Mutations in a minibinder against a bacterial SnoaL-like domain protein

Target, a bacterial SnoaL-like domain protein: MTPDDFMRRYEAATNAHDLAGTLELIAEDAVYLFSDRTSHIGKPAIKNALAANFASIRNETYAISGLRWLAASEAVAVCIYEFRWSGEINGEAASGSGRGTSVLRRDDGHWLVAHEHLSSGGLE

Starting binder: RPPLSDEDQRIVARALVVAAIDHHEEEDAEFFRRHSDEELVDLAVEAMRARRNGELGGVSPDVQRLARHLKLALPPEAR

Predicted complex (target, then binder):
């Protein structure tokens, strides 16, 4: 599985609201920094954040676009991208977007997200 | 797990530094202003190595401060 294939798998798991499947793609010691400036350190904290998002957003479509690899090696890969989601919160249409950076680490022949940094493209 | 190569460590360090520049508190603004991006990456590489080796208590104050901002020095949430 290439780093590009991994990011598509990650996107698909998020789209499916597959919490268990998404967590299998995340390192135990991962750090997630979200665009609301919250930090989620370690897989248990990240699980709680993802579960809350999956529970609150109905019929979500999540997409990654503009994927660019800043570095790729046999052990680590770093990419930047845009993300966009749309769905329903409390029966009303909702959407958001921003920019992301992901650091992937290869553990025992498998890619995992070790670091995810999301920033809003629209603080303005 | 084996250590990352020097090249791989620097690639990761740069991504973490970019995030730190984006997320730092105002109280750390002078620290980030007085260092070039490449100096911050050097400090981050040193911080990553020191954390891996359990040696964060012996590094310079600048390295230790950056390690805290990168979340490298924080204990797990359950501790």
């Amino acid at each position: 599985m290439t780093p590009d294939d991994f990011m598509r798998r990650y996107e698909a798991a998020t789209n499916a609201h597959d919490l268990a499947g998404t967590l299998e793609l995340i390192a135990e010691d991962a750090v997630y920094l979200f665009s609301d400036r919250t930090s989620h350190i370690g897989k248990p904290a990240i699980k709680n954040a993802l579960a809350a998002n999956f529970a609150s957003i109905r019929n979500e479509t999540y997409a990654i676009s503009g994927l660019r690899w800043l570095a790729a090696s046999e052990a680590v890969a770093v990419c930047i991208y845009e993300f966009r989601w749309s769905g329903e919160i409390n029966g009303e249409a909702a959407s958001g977007s921003g920019r992301g950076t992901s650091v992937l680490r290869r553990d025992d022949g498998h890619w995992l997200v070790a670091h995810e940094h999301l920033s809003s493209g629209g603080l303005e | 797990r084996p250590p990352l190569s020097d090249e791989d460590q620097r690639i990761v360090a740069r991504a973490l530094v970019v995030a730190a520049i984006d997320h730092h508190e105002e109280e750390d603004a002078e620290f980030f202003r007085r260092h070039s991006d490449e100096e911050l990456v050097d400090l981050a590489v040193e911080a990553m190595r020191a954390r891996r080796n359990g040696e964060l208590g012996g590094v310079s104050p600048d390295v230790q401060r950056l390690a805290r901002h990168l979340k490298l020095a924080l204990p797990p949430e359950a501790r």

All structures and outcomes described here were predicted by computation, and none was measured experimentally.

1. A19V, applied to the starting binder, yielded a looser predicted binder. Ala19, in the binder's first helix, had rested against target His117, whereas the variant could not be docked with confidence. Valine's branched side chain may have been too bulky for so close an approach. The parent sequence was retained.

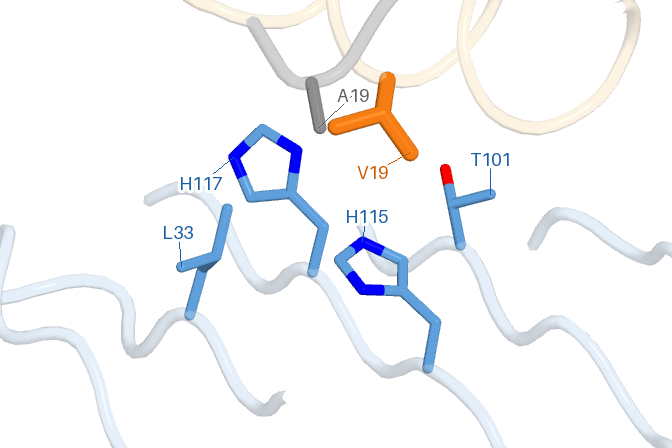
A19V near target Leu33, Thr101, His115 and His117, with the old side chain in gray, the new one in orange and target residues in blue. The close-ups each come from a single predicted structure, whose polar contacts are dashed; a bond that most other predictions lack is treated as absent in the text.

2. The mutation D22G lowered predicted affinity and was dropped. Asp22, in the same helix, had packed against and hydrogen-bonded to target His117, with a further backbone hydrogen bond to target Arg37. No reliable binding mode emerged for the variant. Glycine removed the carboxylate and probably also loosened the helix.

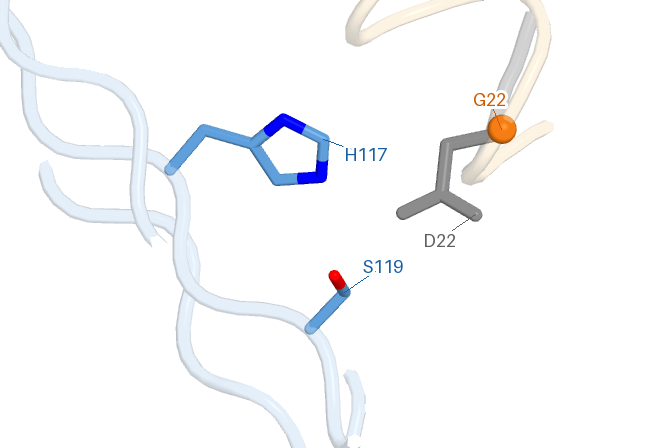
D22G near target His117 and Ser119, with the variant laid onto the earlier design's pose.

3. Of the parent sequence and the H69N variant, the better predicted binder was the variant, by a wide margin. Neither histidine nor asparagine at this loop position touched the target consistently. Elsewhere, binder His23 gained a hydrogen bond to the backbone of target Phe34. The effect may have been indirect, as the contacts at position 69 did not explain it. H69N was carried forward.

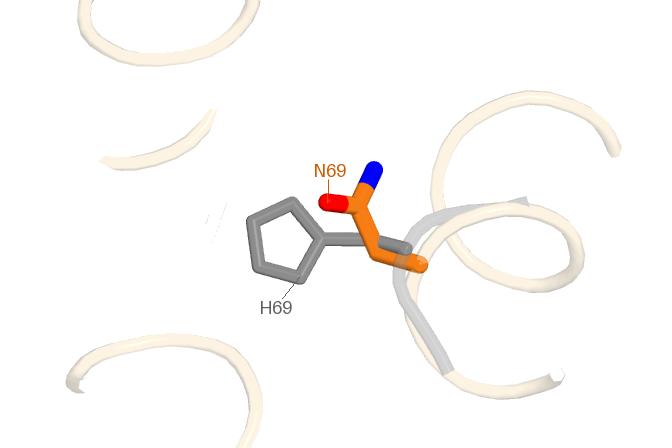
H69N, with no target residue close enough to be drawn.

4. For A15L, the predicted outcome was a large loss of affinity. Ala15, in the first helix, had only grazed the strand residues Val78, Thr101, Val103 and His115 of the target. With leucine, the binder's placement became uncertain, suggesting that the helix lay too near the sheet to admit a larger side chain. Alanine was kept.

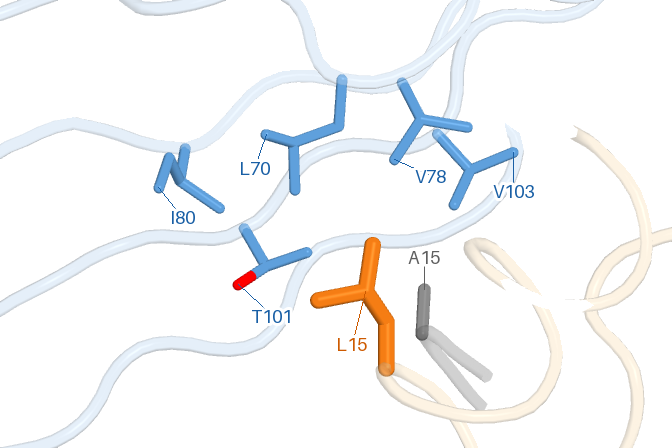
A15L near target Leu70, Val78, Ile80, Thr101 and Val103.

5. H23W strongly destabilized the modelled complex and was discarded. His23, in the first helix, had packed against target Leu33 and Arg37 and hydrogen-bonded to the Phe34 backbone, but tryptophan merely brushed Arg37. Binder Ala15 also replaced Ile11 against target Val78. The double ring was probably too large to settle where histidine had sat.

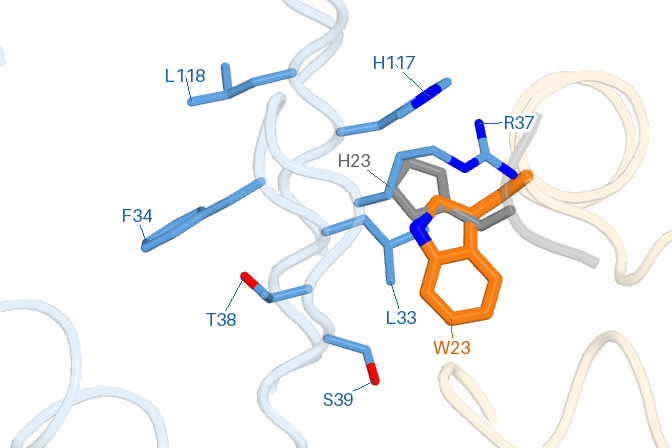
H23W near target Leu33, Phe34, Arg37 and His117.

6. H23L was predicted to be highly detrimental to binding relative to the parent sequence. Leucine contacted target Leu33, Arg37 and His117 and made a backbone hydrogen bond to Arg37, but the bond to Phe34 was lost and the binder shifted. A branched aliphatic group may have been a poor substitute for a flat ring. His23 remained.

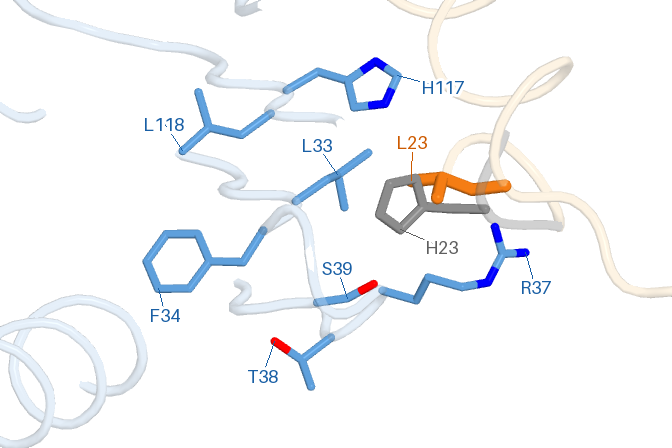
H23L near target Leu33, Phe34, Arg37 and His117.

7. H23F and L70P, applied together, yielded a tighter predicted binder, which became the parent sequence. Phe23 gave up the hydrogen bond to target Phe34 but packed against Leu33, Arg37 and His117, plausibly because its flat ring resembled histidine's in shape. In the binder's loop, Pro70 met target Ile41, where leucine had made no lasting contact. Binder Ala73 also reached target Val31, while binder Val12 left target Val103. The gain could not be assigned to either mutation alone.

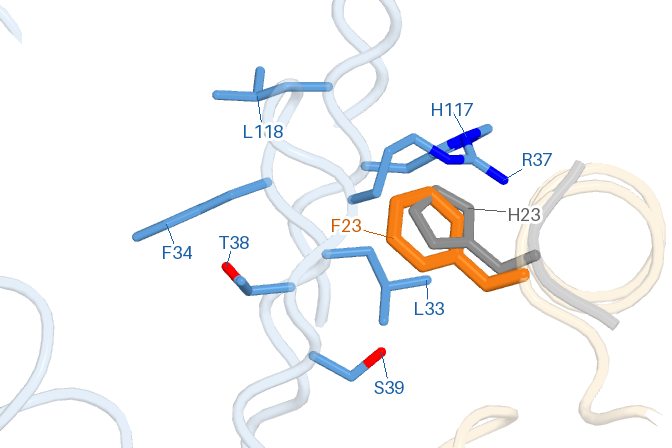
H23F near target Leu33, Phe34, Arg37 and His117.

8. The mutation L16Q sharply lowered predicted affinity and was not kept. Both side chains at this first-helix position lay against target His115, so the polar amide may simply have been a poorer packing partner than leucine. In addition, binder Arg1 lost a hydrogen bond to the backbone of target Arg106 and approached the like-charged Arg105.

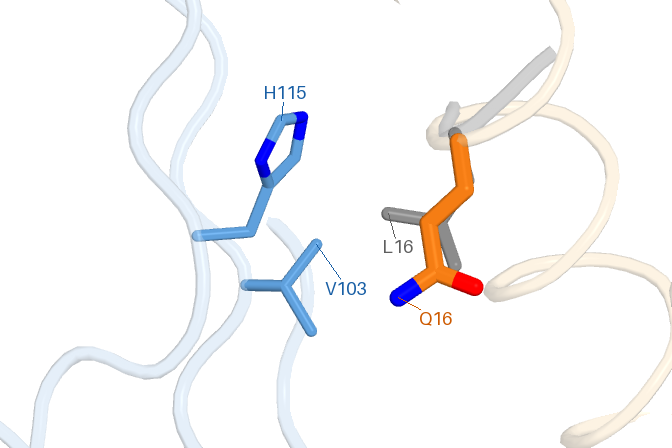
L16Q near target Val103 and His115.

9. Between the I11F variant and the parent sequence, the predictions favored the parent, which was retained. Ile11, in the first helix, had covered a hydrophobic patch formed by target Leu70, Ala71 and Val78. Phenylalanine kept Leu70 and Ala71 but missed Val78, suggesting that the rigid ring fitted this patch less well. Binder Arg1 again lost its bond to target Arg106.

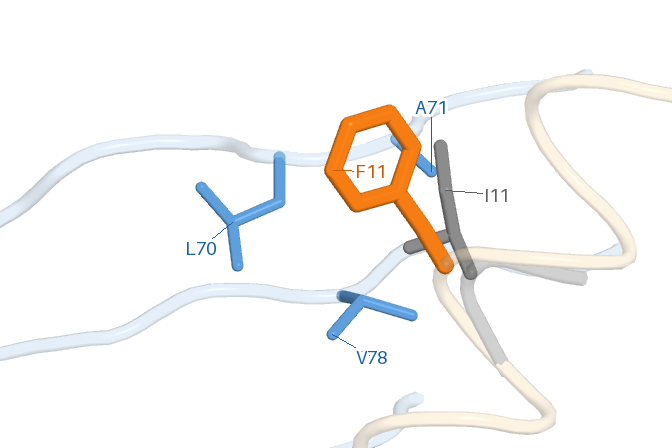
I11F near target Leu70, Ala71 and Val78.

10. For R1Q with L4A, the predicted outcome was a gain of affinity, and both were carried forward. In the binder's N-terminal loop, Arg1 had formed a salt bridge with target Asp107 and a hydrogen bond to the Arg106 backbone, and Leu4 had packed against target Val76. Gln1 only skimmed target Glu74, Ala75 and Arg106, as Ala4 did Ser73, Ala75 and Val76. Meanwhile, binder Asp8 gained contact with target Ala71, and binder Val12 regained Val103. The smaller residues may have let the helix seat better, although their contributions were not separated.

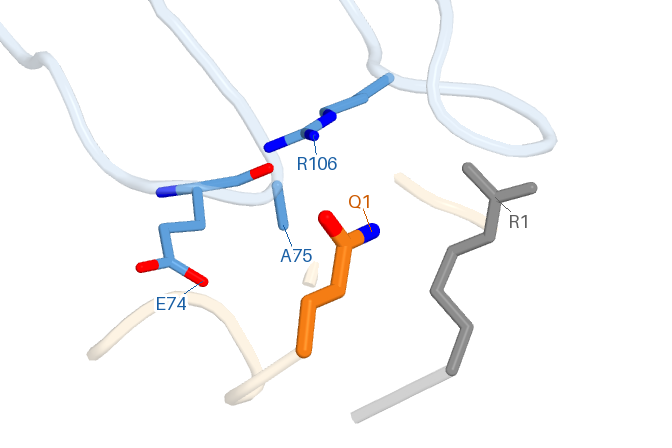
R1Q near target Glu74, Ala75 and Arg106, with the old binder laid onto the new pose.

11. K71Y destabilized the modelled complex. Lysine and tyrosine at this binder loop position both lay against target Leu33 and Ser39, so the contacts offered no explanation. Lysine was kept.

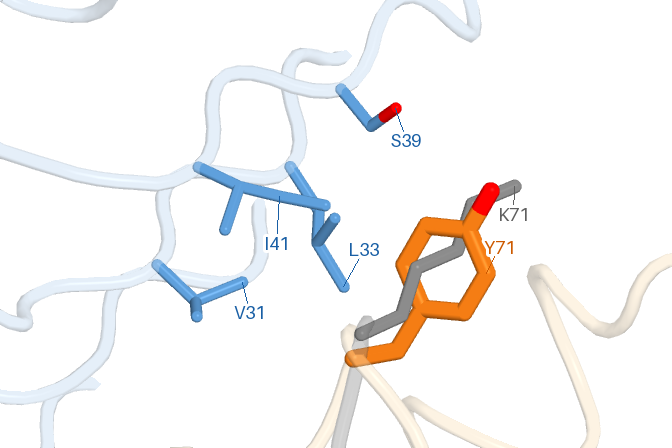
K71Y near target Val31, Leu33, Ser39 and Ile41.

12. Q1L with F23I was predicted to be very unfavorable for binding, and the pair was dropped. Leu1 lost glutamine's light contacts with the target, and Ile23 retained only Leu33, losing Arg37 and His117. The binder shifted, separating its Asp8 from target Ala71 and its Ala73 from target Val31. Isoleucine probably lacked the ring's reach, but Q1L may also have contributed.

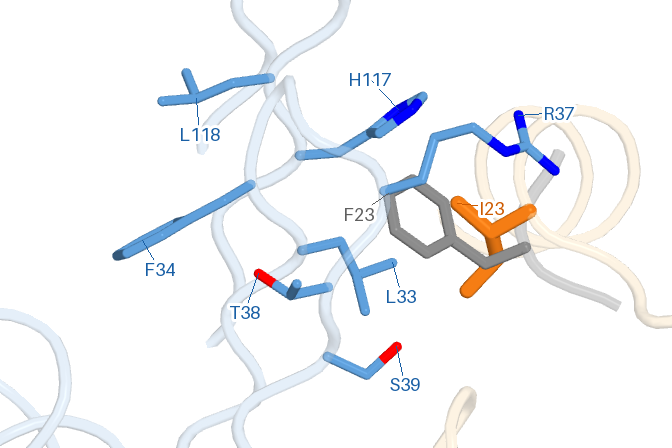
F23I near target Leu33, Phe34, Arg37 and His117.

13. L16F and D22P, applied together, yielded a far looser predicted binder that adopted a different pose. Phe16 added target Val103 to the existing His115 contact. Pro22, however, lost all of aspartate's interactions, including a salt bridge to target Arg37 and a hydrogen bond to His117. Proline could also have distorted the helix. Damage at position 22 would agree with round 2, though L16F was not tested alone. Neither was kept.

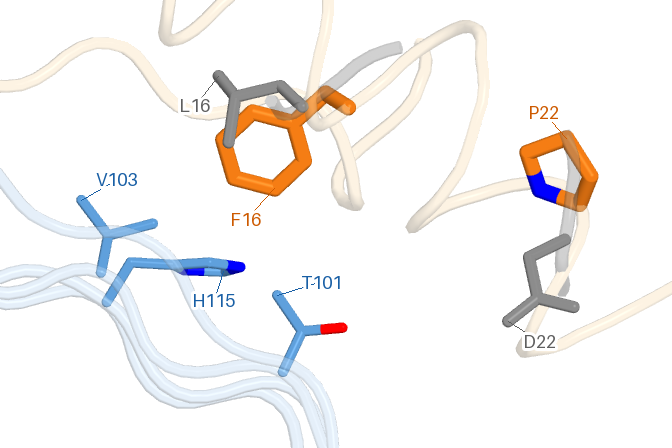
L16F and D22P, shown with target Thr101, Val103 and His115 and with the old binder laid onto the new pose.

14. The mutations Q1F and A19S together lowered predicted affinity and were discarded. Phe1 exchanged glutamine's glancing contacts for packing against target Val76, Val103, Arg105 and Ala114. Ser19 stayed against target His117 and added hydrogen bonds to it and to His115, while binder Asp8 lost target Ala71. The new contacts may not have repaid the cost of burying a hydroxyl or rearranging the terminus; which mutation was responsible remained unclear.

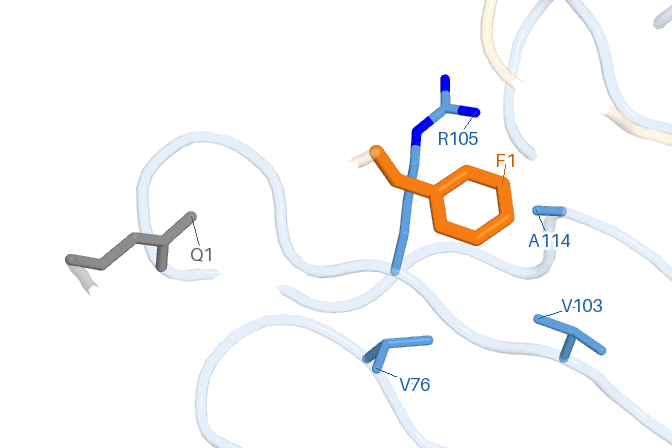
Q1F near target Val76, Val103, Arg105 and Ala114, with the old binder laid onto the new pose.

15. Of the F23I/E77Y variant and the parent sequence, the better predicted binder was the parent, which was retained. Ile23 again kept only target Leu33. In the C-terminal loop, Tyr77 brushed target Arg105, where glutamate had made no persistent contact, and binder Pro76 gained a backbone hydrogen bond to that arginine. Binder Asp8 traded target Ala71 for Val76 and a hydrogen bond to Ser73, and binder Ala73 left target Val31. Together with round 12, this pointed to the missing ring at position 23, without isolating it.

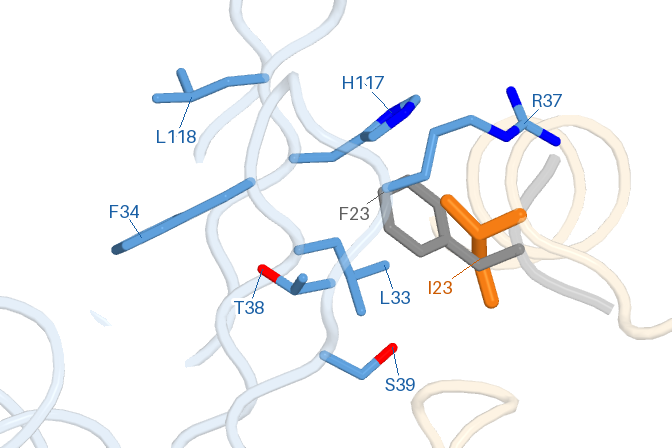
F23I near target Leu33, Phe34, Arg37 and His117.

16. For A15P, the predicted outcome was a steep loss of affinity. Pro15 packed against target Val103, which alanine had barely reached, but binder Asp8 and Ile11 lost target Ala71 and Val78, respectively. Proline lacks the amide hydrogen needed within a helix and probably bent this one. As in round 4, the site appeared intolerant of added bulk, and alanine stayed.

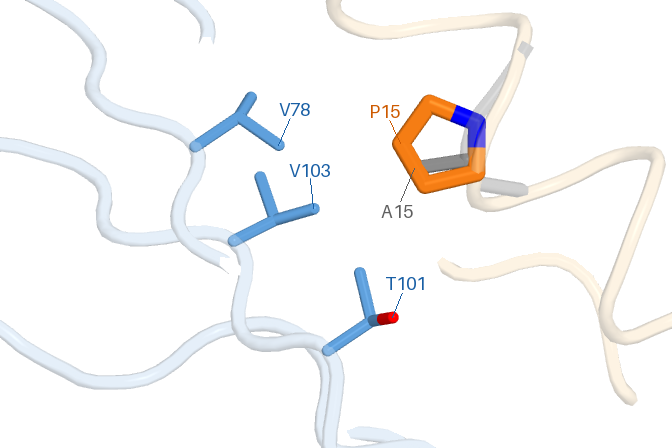
A15P near target Val78, Thr101 and Val103.

17. D8E stabilized the modelled complex and was kept. Both acidic residues at this first-helix position packed against target Ala71, so no new contact accounted for the gain. Glutamate's longer chain or greater helix propensity may have helped.

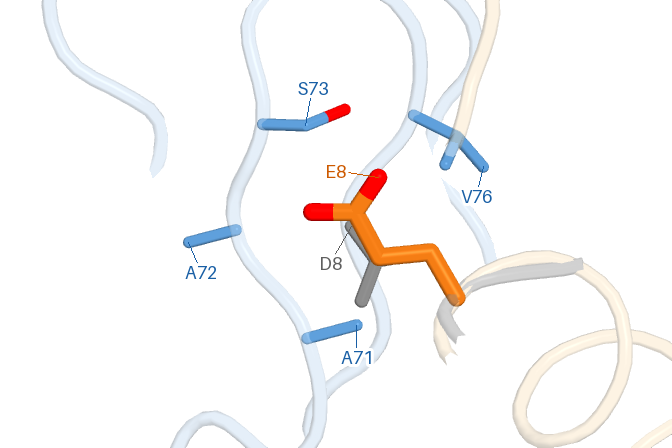
D8E near target Ala71, Ala72, Ser73 and Val76.

The best design was that of round 17, carrying R1Q, L4A, D8E, H23F, H69N and L70P. It was predicted to bind far better than the starting binder, with a confidently modelled interface.

Final binder: QPPASDEEQRIVARALVVAAIDFHEEEDAEFFRRHSDEELVDLAVEAMRARRNGELGGVSPDVQRLARNPKLALPPEAR

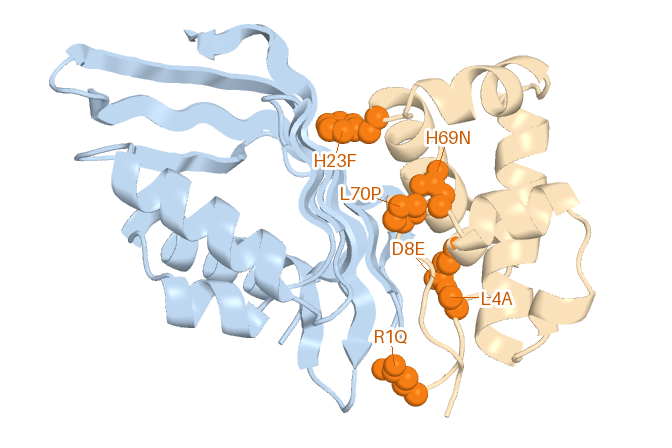
The final complex, with the target in pale blue, the binder in pale orange and side chains that differ from the start as orange spheres.

Overall, the predictions favored a helix lying close along the target's sheet. Its Ile11, Val12 and Leu16 supplied aliphatic packing against target Leu70, Ala71, Val76, Val78, Val103 and His115, while positions 15 and 19 did best as alanine. Target Arg37 and His117 were best served by aspartate at binder position 22, for a salt bridge and hydrogen bonds, and by a single flat ring at 23 that also covered target Leu33. At the margins, the predictions favored Glu8, Asn69 and Lys71 in the binder, together with Gln1 and Ala4 as a pair, and Pro70 in combination with Phe23. They disfavored bulk at 11, 15 and 19, glutamine at 16, tryptophan or branched aliphatic residues at 23, and proline or glycine at the helical positions where these were tried.